The target is 3-deoxy-D-manno-octulosonic acid transferase from Pseudoalteromonas, possibly a single domain of it.

Target sequence: MKLPNRPSLNLKKCFNRSKVWVAGSTHPGEHEQVLAAHQQVLATHPDALLIIAPRHPEQFIKVAELLKESNLSFSKRSGEFNPNSQVLLADTLGELKYLFGSANIAYIGGSLIERGGHNPLEAAAFSVGTLTGPHVYNFAHIYPDLAAHQGCITVHSSNELTEQINRLFSSPSDCAELGANALACLQKNQGAIAKTVNLISTHLS

Starting nanobody, numbered sequentially along the chain: DVQLQASGGGSVQAGGSLRLSCVASQNLGDDYAMGWYRQVPGSQRERVALIDYGSLVYAGSVEGRFTISRDNAKNSIYLQMNNLKPEDSAVYYCRAFGEGDYWGQGTQVTVSS

Predicted structure:
């Protein structure tokens, strides 16, 4: 089945899955931790789908090799989707926000390794339950606020990632609450966020 | 609809230097990774250098000789190429990727022995 290419697409409907998580903007060392977590998640939730979206396109082939070595069935976003796939490799650029919107849980990469994290606000805007590793120093002005509003959970290892994914898949209400808290945090601070974006836009233009 | 304009290519003797520039038509912000790729006829484009926030990545064949830099105020990245070798001859393309994926038109670099 060919997945839709448009931003307004209902990717959730095409997946036909109730347990979907996205690991967005992953890096070397982190891909492996995410895949290891998913193997353990599958032991509890055999119908779970992981969408893995490597940050750099040069990693797409390497992650495909890791998936083959891990005996995980997968489809590529650039190809045909097999509905029985355990993993969707997002081997395309410019689609990550729509992938977050298609999932129940978002893991924001660059964070289980010392990379400084990536922007969580697109996942928060979709009210998606948000997880991150501890190394988010490029976003020190965002992640503490999300955590204080109970809109983001920090995981420190592949094992902790597994535990939180399993818990959130087992409790849709807890997952929805995490995502709702993230969205509420974003909305409460929209005046401050809008002022910050305006200042950034002024300097970037 | 973002346009990237690459410039600074040309011909140089081995051991020489060139500085490539790439200007984006609008400010893309730090969320975009930006970099340089090169292509010789009959080959795929290969990554030469990338800047992604504070992380720099270089192809092994250019490390120590090439330096990528970014000036967000000018919507620009640069590639300083020192100690050029004939195998560095290629069309050099700048790329920006994040919420979108944009390529420049390319600039020819020719290094003669």
């Amino acid at each position: 089945m060919k997945l839709p290419n448009r931003p307004s697409l209902n990717l959730k409907k095409c997946f036909n899955r109730s347990k979907v998580w996205v690991a967005g903007s992953t890096h070397p060392g982190e891909h492996e931790q995410v895949l290891a977590a998913h193997q353990q998640v599958l032991a509890t939730h055999p119908d779970a789908l992981l969408i893995i979206a490597p940050r750099h396109p040069e990693q797409f082939i390497k992650v495909a090799e890791l998936l083959k070595e891990s005996n995980l069935s997968f489809s590529k976003r650039s190809g045909e989707f097999n509905p029985n796939s355990q993993v969707l490799l997002a081997d395309t650029l410019g689609e990550l926000k729509y992938l977050f919107g298609s999932a129940n849980i978002a893991y924001i990469g660059g964070s289980l390794i010392e990379r400084g994290g990536h922007n969580p606000l697109e996942a928060a805007a979709f009210s998606v339950g948000t997880l991150t590793g501890p190394h988010v120093y490029n976003f020190a002005h965002i992640y503490p606020d999300l955590a204080a509003h109970q809109g983001c959970i920090t995981v420190h290892s592949s094992n902790e990632l597994t535990e939180q994914i399993n818990r959130l898949f087992s409790s849709p209400s807890d997952c929805a609450e995490l995502g709702a808290n993230a969205l509420a945090c974003l909305q409460k601070n929209q005046g401050a966020i809008a002022k910050t974006v305006n200042l950034i836009s002024t300097h970037l233009s | 609809d973002v346009q990237l304009q690459a410039s600074g290519g040309g011909s140089v003797q081995a051991g020489g230097s060139l500085r490539l520039s790439c200007v984006a038509s609008q400010n893309l912000g730090d969320d975009y990774a930006m970099g340089w790729y090169r292509q010789v006829p009959g080959s795929q484009r290969e990554r030469v250098a990338l800047i992604d926030y504070g992380s720099l990545v270089y192809a092994g064949s250019v490390e120590g000789r090439f330096t990528i830099s970014r000036d967000n105020a000018k919507n620009s990245i640069y590639l300083q190429m020192n100690n050029l070798k004939p195998e560095d001859s290629a069309v050099y393309y700048c790329r920006a990727f994040g919420e979108g994926d944009y390529w420049g038109q390319g600039t020819q670099v020719t290094v003669s022995s």

All structures here are predicted, and every statement about binding is computed from them rather than measured.

## Candidate 1: N27M and Y32W

Both mutations are in the nanobody's CDR1, where Asn27 has no steady target contact and Tyr32 only grazes target Arg55. Predicted affinity is higher, and this becomes the parent sequence.

Met27 and Trp32 add no contacts themselves, but binder Asp31 gains salt bridges to target Arg55 and Arg115 and a hydrogen bond to His118, while losing one to Asn119. Binder Glu99 loses its salt bridge to target Lys97. The benefit may be indirect, with the loop presenting Asp31 better.

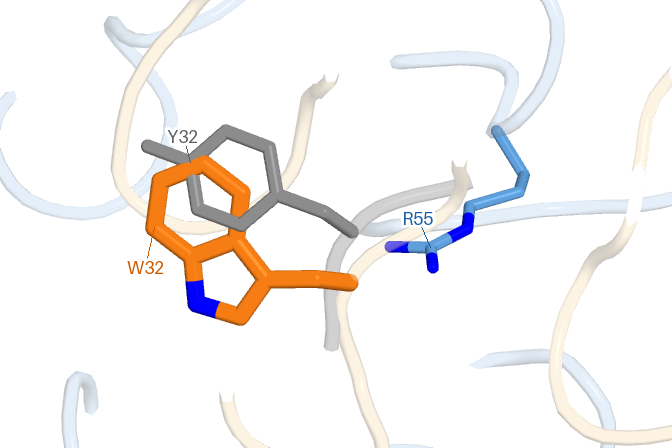
Y32W beside target Arg55, with the old side chain gray, the new one orange and target residues blue. Only one of the repeated predictions is pictured each time, with dashes for its possible hydrogen bonds; the discussion ignores those that don't recur across predictions.

## Candidate 2: Y53K and F97L

In CDR2, Tyr53 rests on target Asn138 and hydrogen-bonds to its backbone. In CDR3, Phe97 lies against target His56, Pro57 and Leu93. With both replaced, predicted affinity is far lower, and no reliable binding mode emerges. Losing two rings probably costs packing, and lysine adds positive charge near the target's arginines.

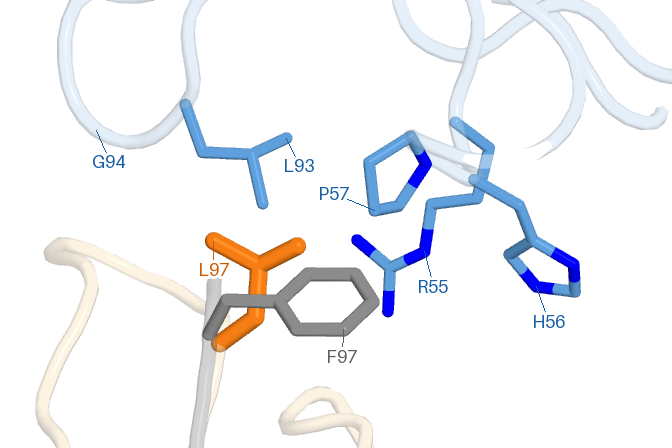
F97L overlaid on the parent pose, near target His56, Pro57 and Leu93.

## Candidate 3: Y53H and D101E

Tyr53, the partner of target Asn138, becomes histidine, while CDR3's Asp101, which rests on target Leu93, lengthens to glutamate. The pair gives much lower predicted affinity and an uncertain placement. A smaller ring or a longer acid could each fit poorly, but their effects cannot be separated.

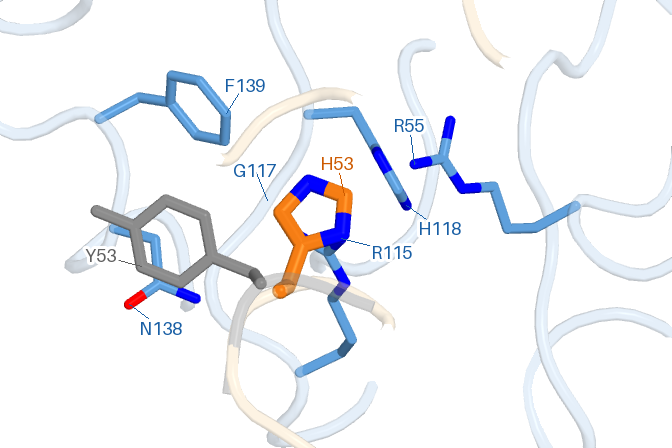
Y53H overlaid on the parent pose, near target Arg115, Asn138 and Phe139.

## Candidate 4: Y53F and F97Y

Tyr53 gives up the hydroxyl at its contact with target Asn138, and Phe97 gains one beside target His56, Pro57 and Leu93. Predicted affinity is higher, so both mutations join the parent sequence.

Phe53 loses the backbone hydrogen bond but packs against both Asn138 and Phe139 of the target. Tyr97 keeps the old packing and adds a hydrogen bond to target His56. Each ring plausibly suits its neighbors better, though neither is tested alone.

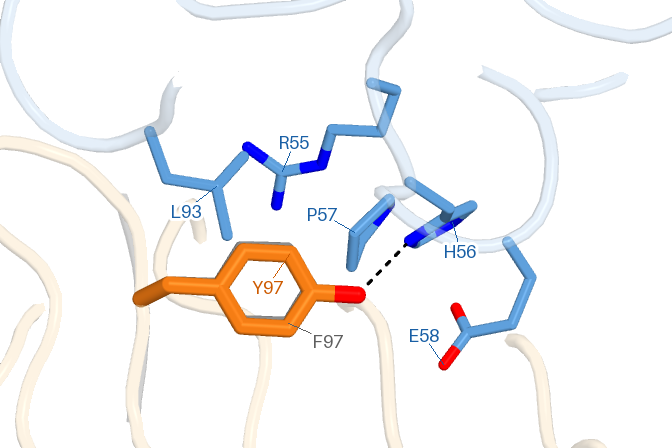
F97Y among target His56, Pro57, Glu58 and Leu93.

## Candidate 5: D52I and F53G

Asp52 in CDR2 forms salt bridges with target Arg55 and Arg115, and both touches and hydrogen-bonds to His56. Phe53 covers target Asn138 and Phe139. Replacing them leaves predicted affinity far lower.

The nanobody docks differently, with Ile52 against target Leu121 and Glu122, and Gly53 just brushing Glu122. Removing both the charge and the ring probably leaves CDR2 little hold on its original site.

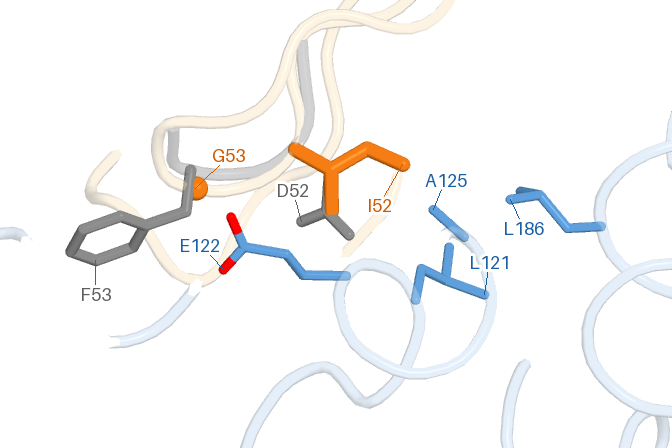
D52I and F53G near target Leu121 and Glu122, with the parent overlaid on the new pose.

## Candidate 6: D31I and F53R

Asp31 pairs with target Arg55 and Arg115, hydrogen-bonds to Arg55, His118 and the Asn119 backbone, and packs against His118, Asn119 and Phe139. Phe53 sits on target Asn138 and Phe139. Predicted affinity is much lower for this candidate, which has no dependable pose. Isoleucine cannot form salt bridges, and the added arginine may be repelled by the target's own.

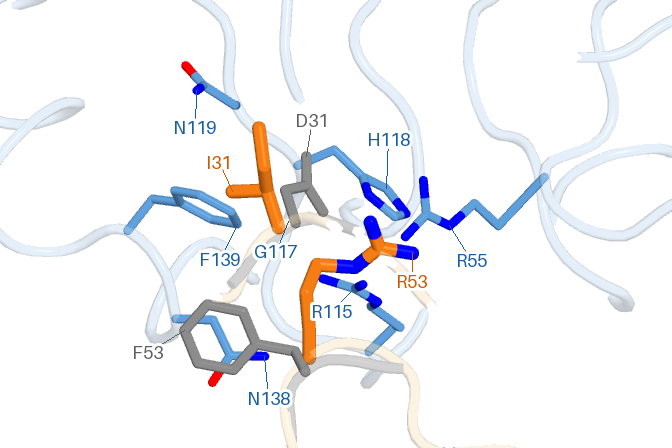
D31I and F53R overlaid on the parent pose, near target Arg55, Arg115 and Phe139.

## Candidate 7: F53Y and R95H

Phe53, against target Asn138 and Phe139, reverts to tyrosine. CDR3's Arg95, which lightly touches target Pro57 and Leu93, becomes histidine. The result is lower predicted affinity.

Tyr53 regains its hydrogen bond to the target Asn138 backbone but loses packing on Phe139. His95 only grazes target Leu93, and framework Tyr37 stops packing against target Glu58. The lost packing may outweigh the restored bond.

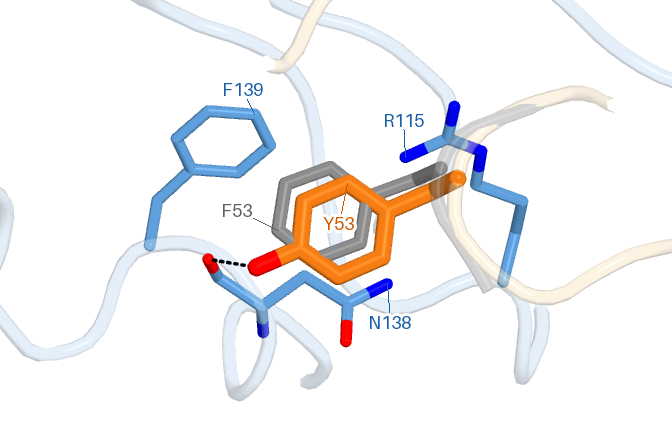
F53Y beside target Arg115, Asn138 and Phe139.

## Candidate 8: G100N and D101V

In CDR3, Gly100 skims target Gly94 and Asp101 leans on target Leu93. Here predicted affinity is far lower, and the complex is not modelled with confidence. These modest contacts do not explain the loss, although replacing glycine or adding a branched valine could distort the loop.

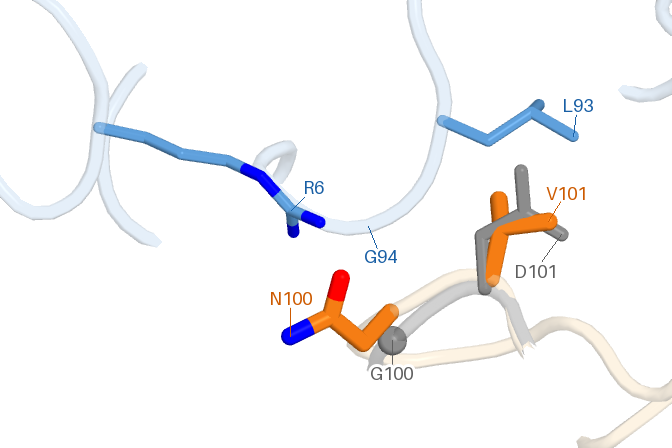
G100N and D101V overlaid on the parent pose, near target Leu93 and Gly94.

## Candidate 9: W32L and Y97L

Leucine replaces both Trp32, at the edge of target Arg55, and Tyr97, which hydrogen-bonds to target His56 and packs against His56, Pro57 and Leu93. Much lower predicted affinity follows, without a settled pose. Leu97 offers neither a ring nor a hydroxyl, and Leu32 may support CDR1 less well.

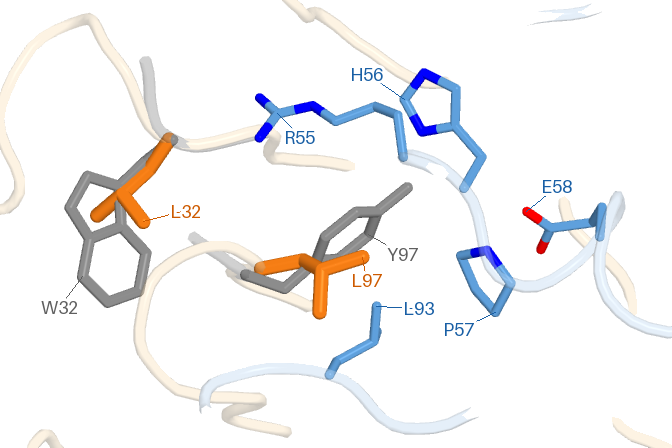
W32L and Y97L overlaid on the parent pose, near target Arg55, His56 and Pro57.

## Candidate 10: D52N and F53Y

Asp52, paired with target Arg55 and Arg115, becomes its neutral amide, and Phe53 gains a hydroxyl by target Asn138 and Phe139. Predicted affinity is far lower, with no trustworthy placement. Since Tyr53 is compatible with docking in earlier designs, the missing charge at 52 is the likelier cause.

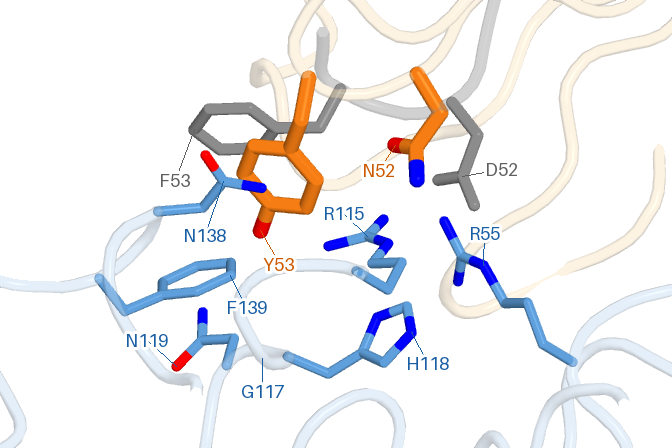
D52N and F53Y overlaid on the parent pose, near target Arg55, Arg115 and Asn138.

## Candidate 11: F53Y and D101L

Phe53 on target Asn138 and Phe139 becomes tyrosine, and Asp101 on target Leu93 becomes leucine. Together they give much lower predicted affinity.

Both new residues keep the old packing, but binder Asp31 loses its salt bridges to target Arg55 and Arg115 and its hydrogen bond to His118. Binder Arg95 and Glu99 gain salt bridges to target Glu58 and Lys97 respectively, and binder Ser55 hydrogen-bonds to the target Arg115 backbone. These gains apparently cannot replace the Asp31 network.

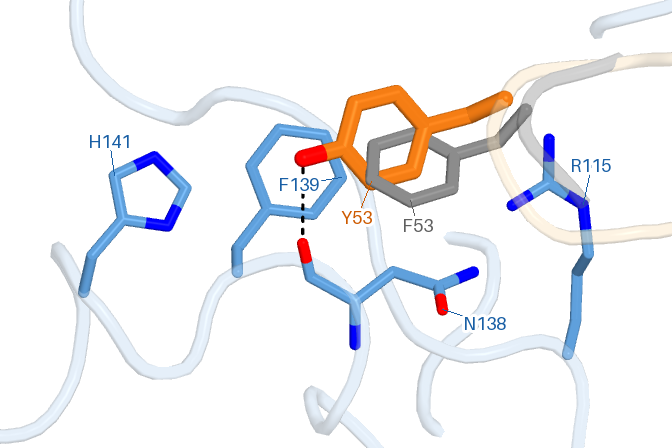
F53Y near target Asn138, Phe139 and His141.

## Candidate 12: A33Y and D52W

Large rings replace CDR1's Ala33, which grazes target Arg55 and His56, and Asp52, which engages both along with Arg115. Predicted affinity ends up far lower, and the docking is uncertain. The added bulk probably crowds this polar patch, and tryptophan cannot balance the arginines' charge.

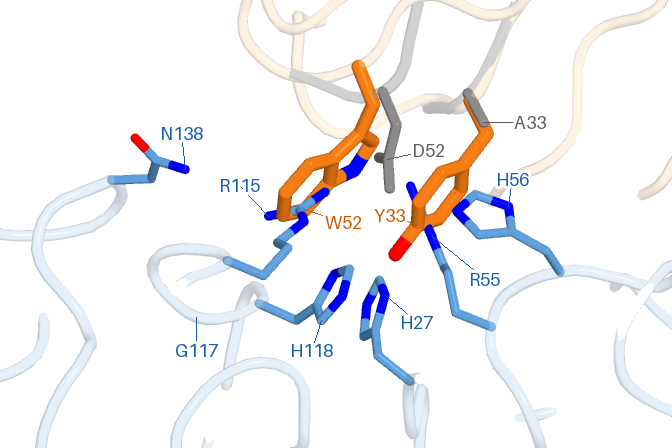
A33Y and D52W overlaid on the parent pose, near target Arg55, His56 and Arg115.

## Candidate 13: R95L and Y97W

Arg95 lies at the fringe of target Pro57 and Leu93, while Tyr97 packs on both and hydrogen-bonds to His56. Mutating the two brings much lower predicted affinity and no convincing pose. Tryptophan lacks the hydroxyl and may be too wide, while Leu95 removes positive charge near target Glu58.

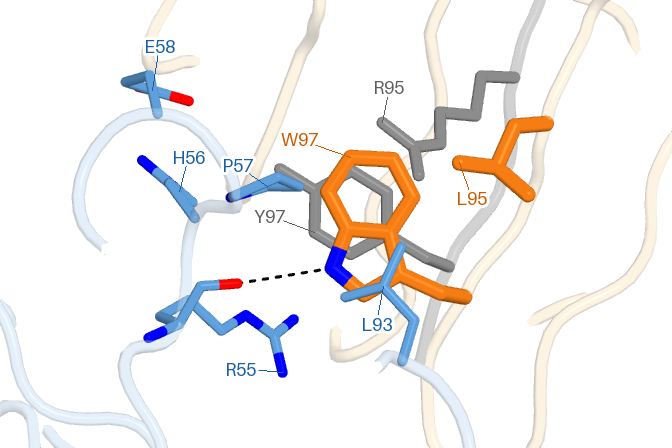
R95L and Y97W near target His56, Pro57, Glu58 and Leu93.

## Candidate 14: Y97H and D101F

Tyr97, against target His56, Pro57 and Leu93, becomes histidine, and Asp101, also on Leu93, becomes phenylalanine. Predicted affinity is far lower, and the binding mode is unresolved. The shorter histidine may fall short of tyrosine's contacts, or Phe101 may crowd the loop.

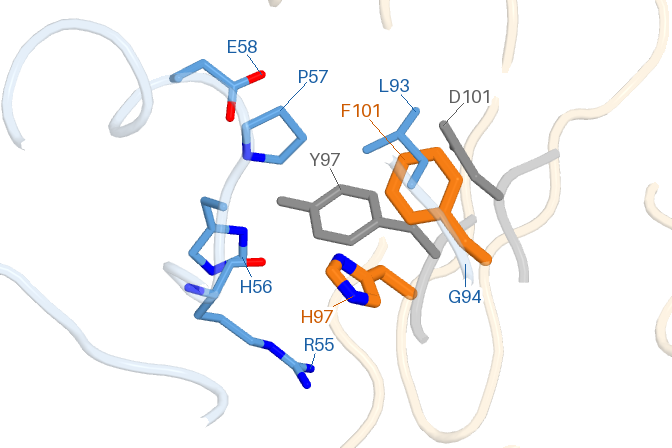
Y97H and D101F near target His56, Pro57 and Leu93.

## Candidate 15: D31G and W32K

Glycine replaces Asp31, partner of target Arg55, Arg115 and His118, and lysine replaces Trp32, which skims Arg55. This candidate has much lower predicted affinity and cannot be placed reliably. CDR1 loses an acid and gains a base, a likely mismatch with the target's arginines.

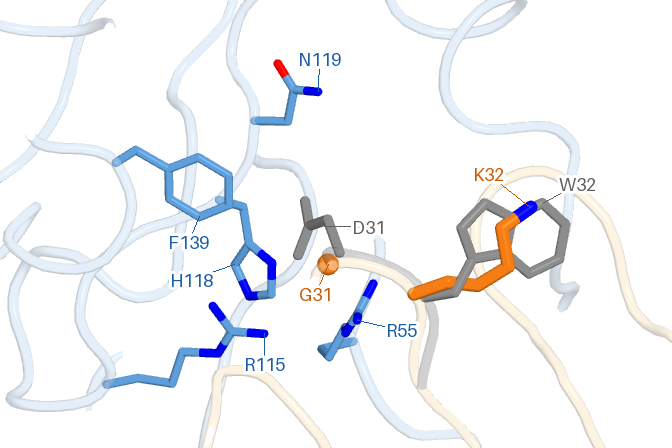
D31G and W32K overlaid on the parent pose, near target Arg55, Arg115 and His118.

## Candidate 16: D31N and D52E

Both aspartates form salt bridges with target Arg55 and Arg115. Asp31 becomes neutral, while Asp52 gets longer. Predicted affinity is lower.

Asn31 retains only its backbone hydrogen bond to target Arg55. Glu52 keeps both salt bridges and the hydrogen bond to target His56, but no longer packs on His56. The contacts suggest that neutralizing position 31 costs more than lengthening 52.

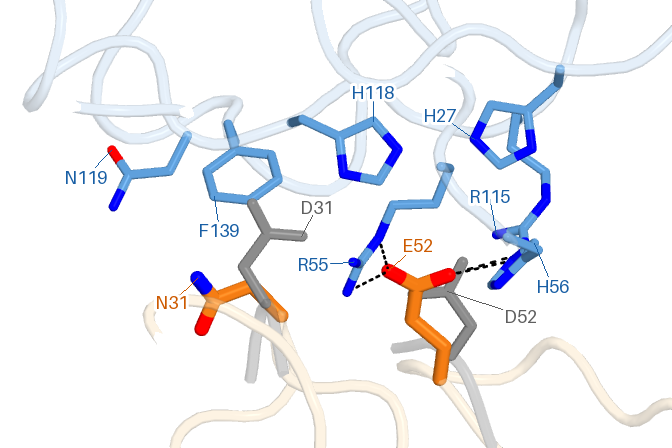
D31N and D52E among target Arg55, His56, Arg115 and His118.

## What the target wants

Candidate 4 is the best design overall, carrying N27M, Y32W, Y53F and F97Y. Its interface is modelled with confidence, and its predicted affinity is higher than that of the starting nanobody.

Final sequence: DVQLQASGGGSVQAGGSLRLSCVASQMLGDDWAMGWYRQVPGSQRERVALIDFGSLVYAGSVEGRFTISRDNAKNSIYLQMNNLKPEDSAVYYCRAYGEGDYWGQGTQVTVSS

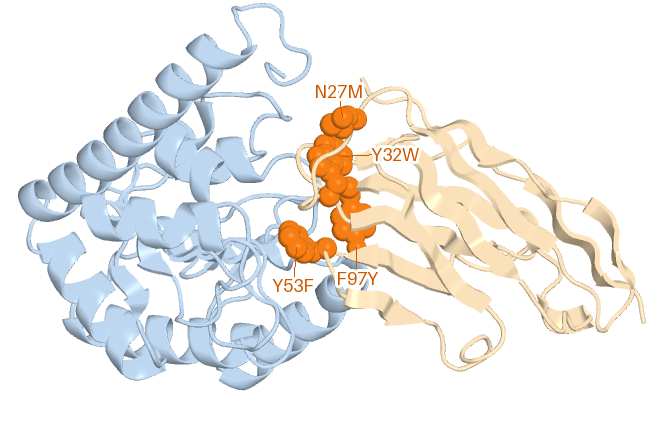
The final complex, with the target pale blue, the nanobody pale orange and side chains that differ from the start as orange spheres.

The predictions favor acids at binder positions 31 and 52, facing target Arg55 and Arg115, with aspartate at both in the best design. They also favor two rings: Phe53 against target Asn138 and Phe139, and Tyr97 across target His56, Pro57 and Leu93, with a hydrogen bond to His56. Framework Tyr37 and Arg47 hold target Glu58, and binder Leu50 packs on His56, though none of these three is varied. Met27 and Trp32 accompany a better-engaged Asp31 while making little or no contact themselves.

The predictions argue against neutralizing either acid, adding positive charge or bulk beside the target's arginines, and putting leucine, histidine or tryptophan at 97. Binder Asp101, on target Leu93, also seems best kept, since every candidate that changes it has far lower predicted affinity. All mutations come in pairs, so each single-position preference remains an inference.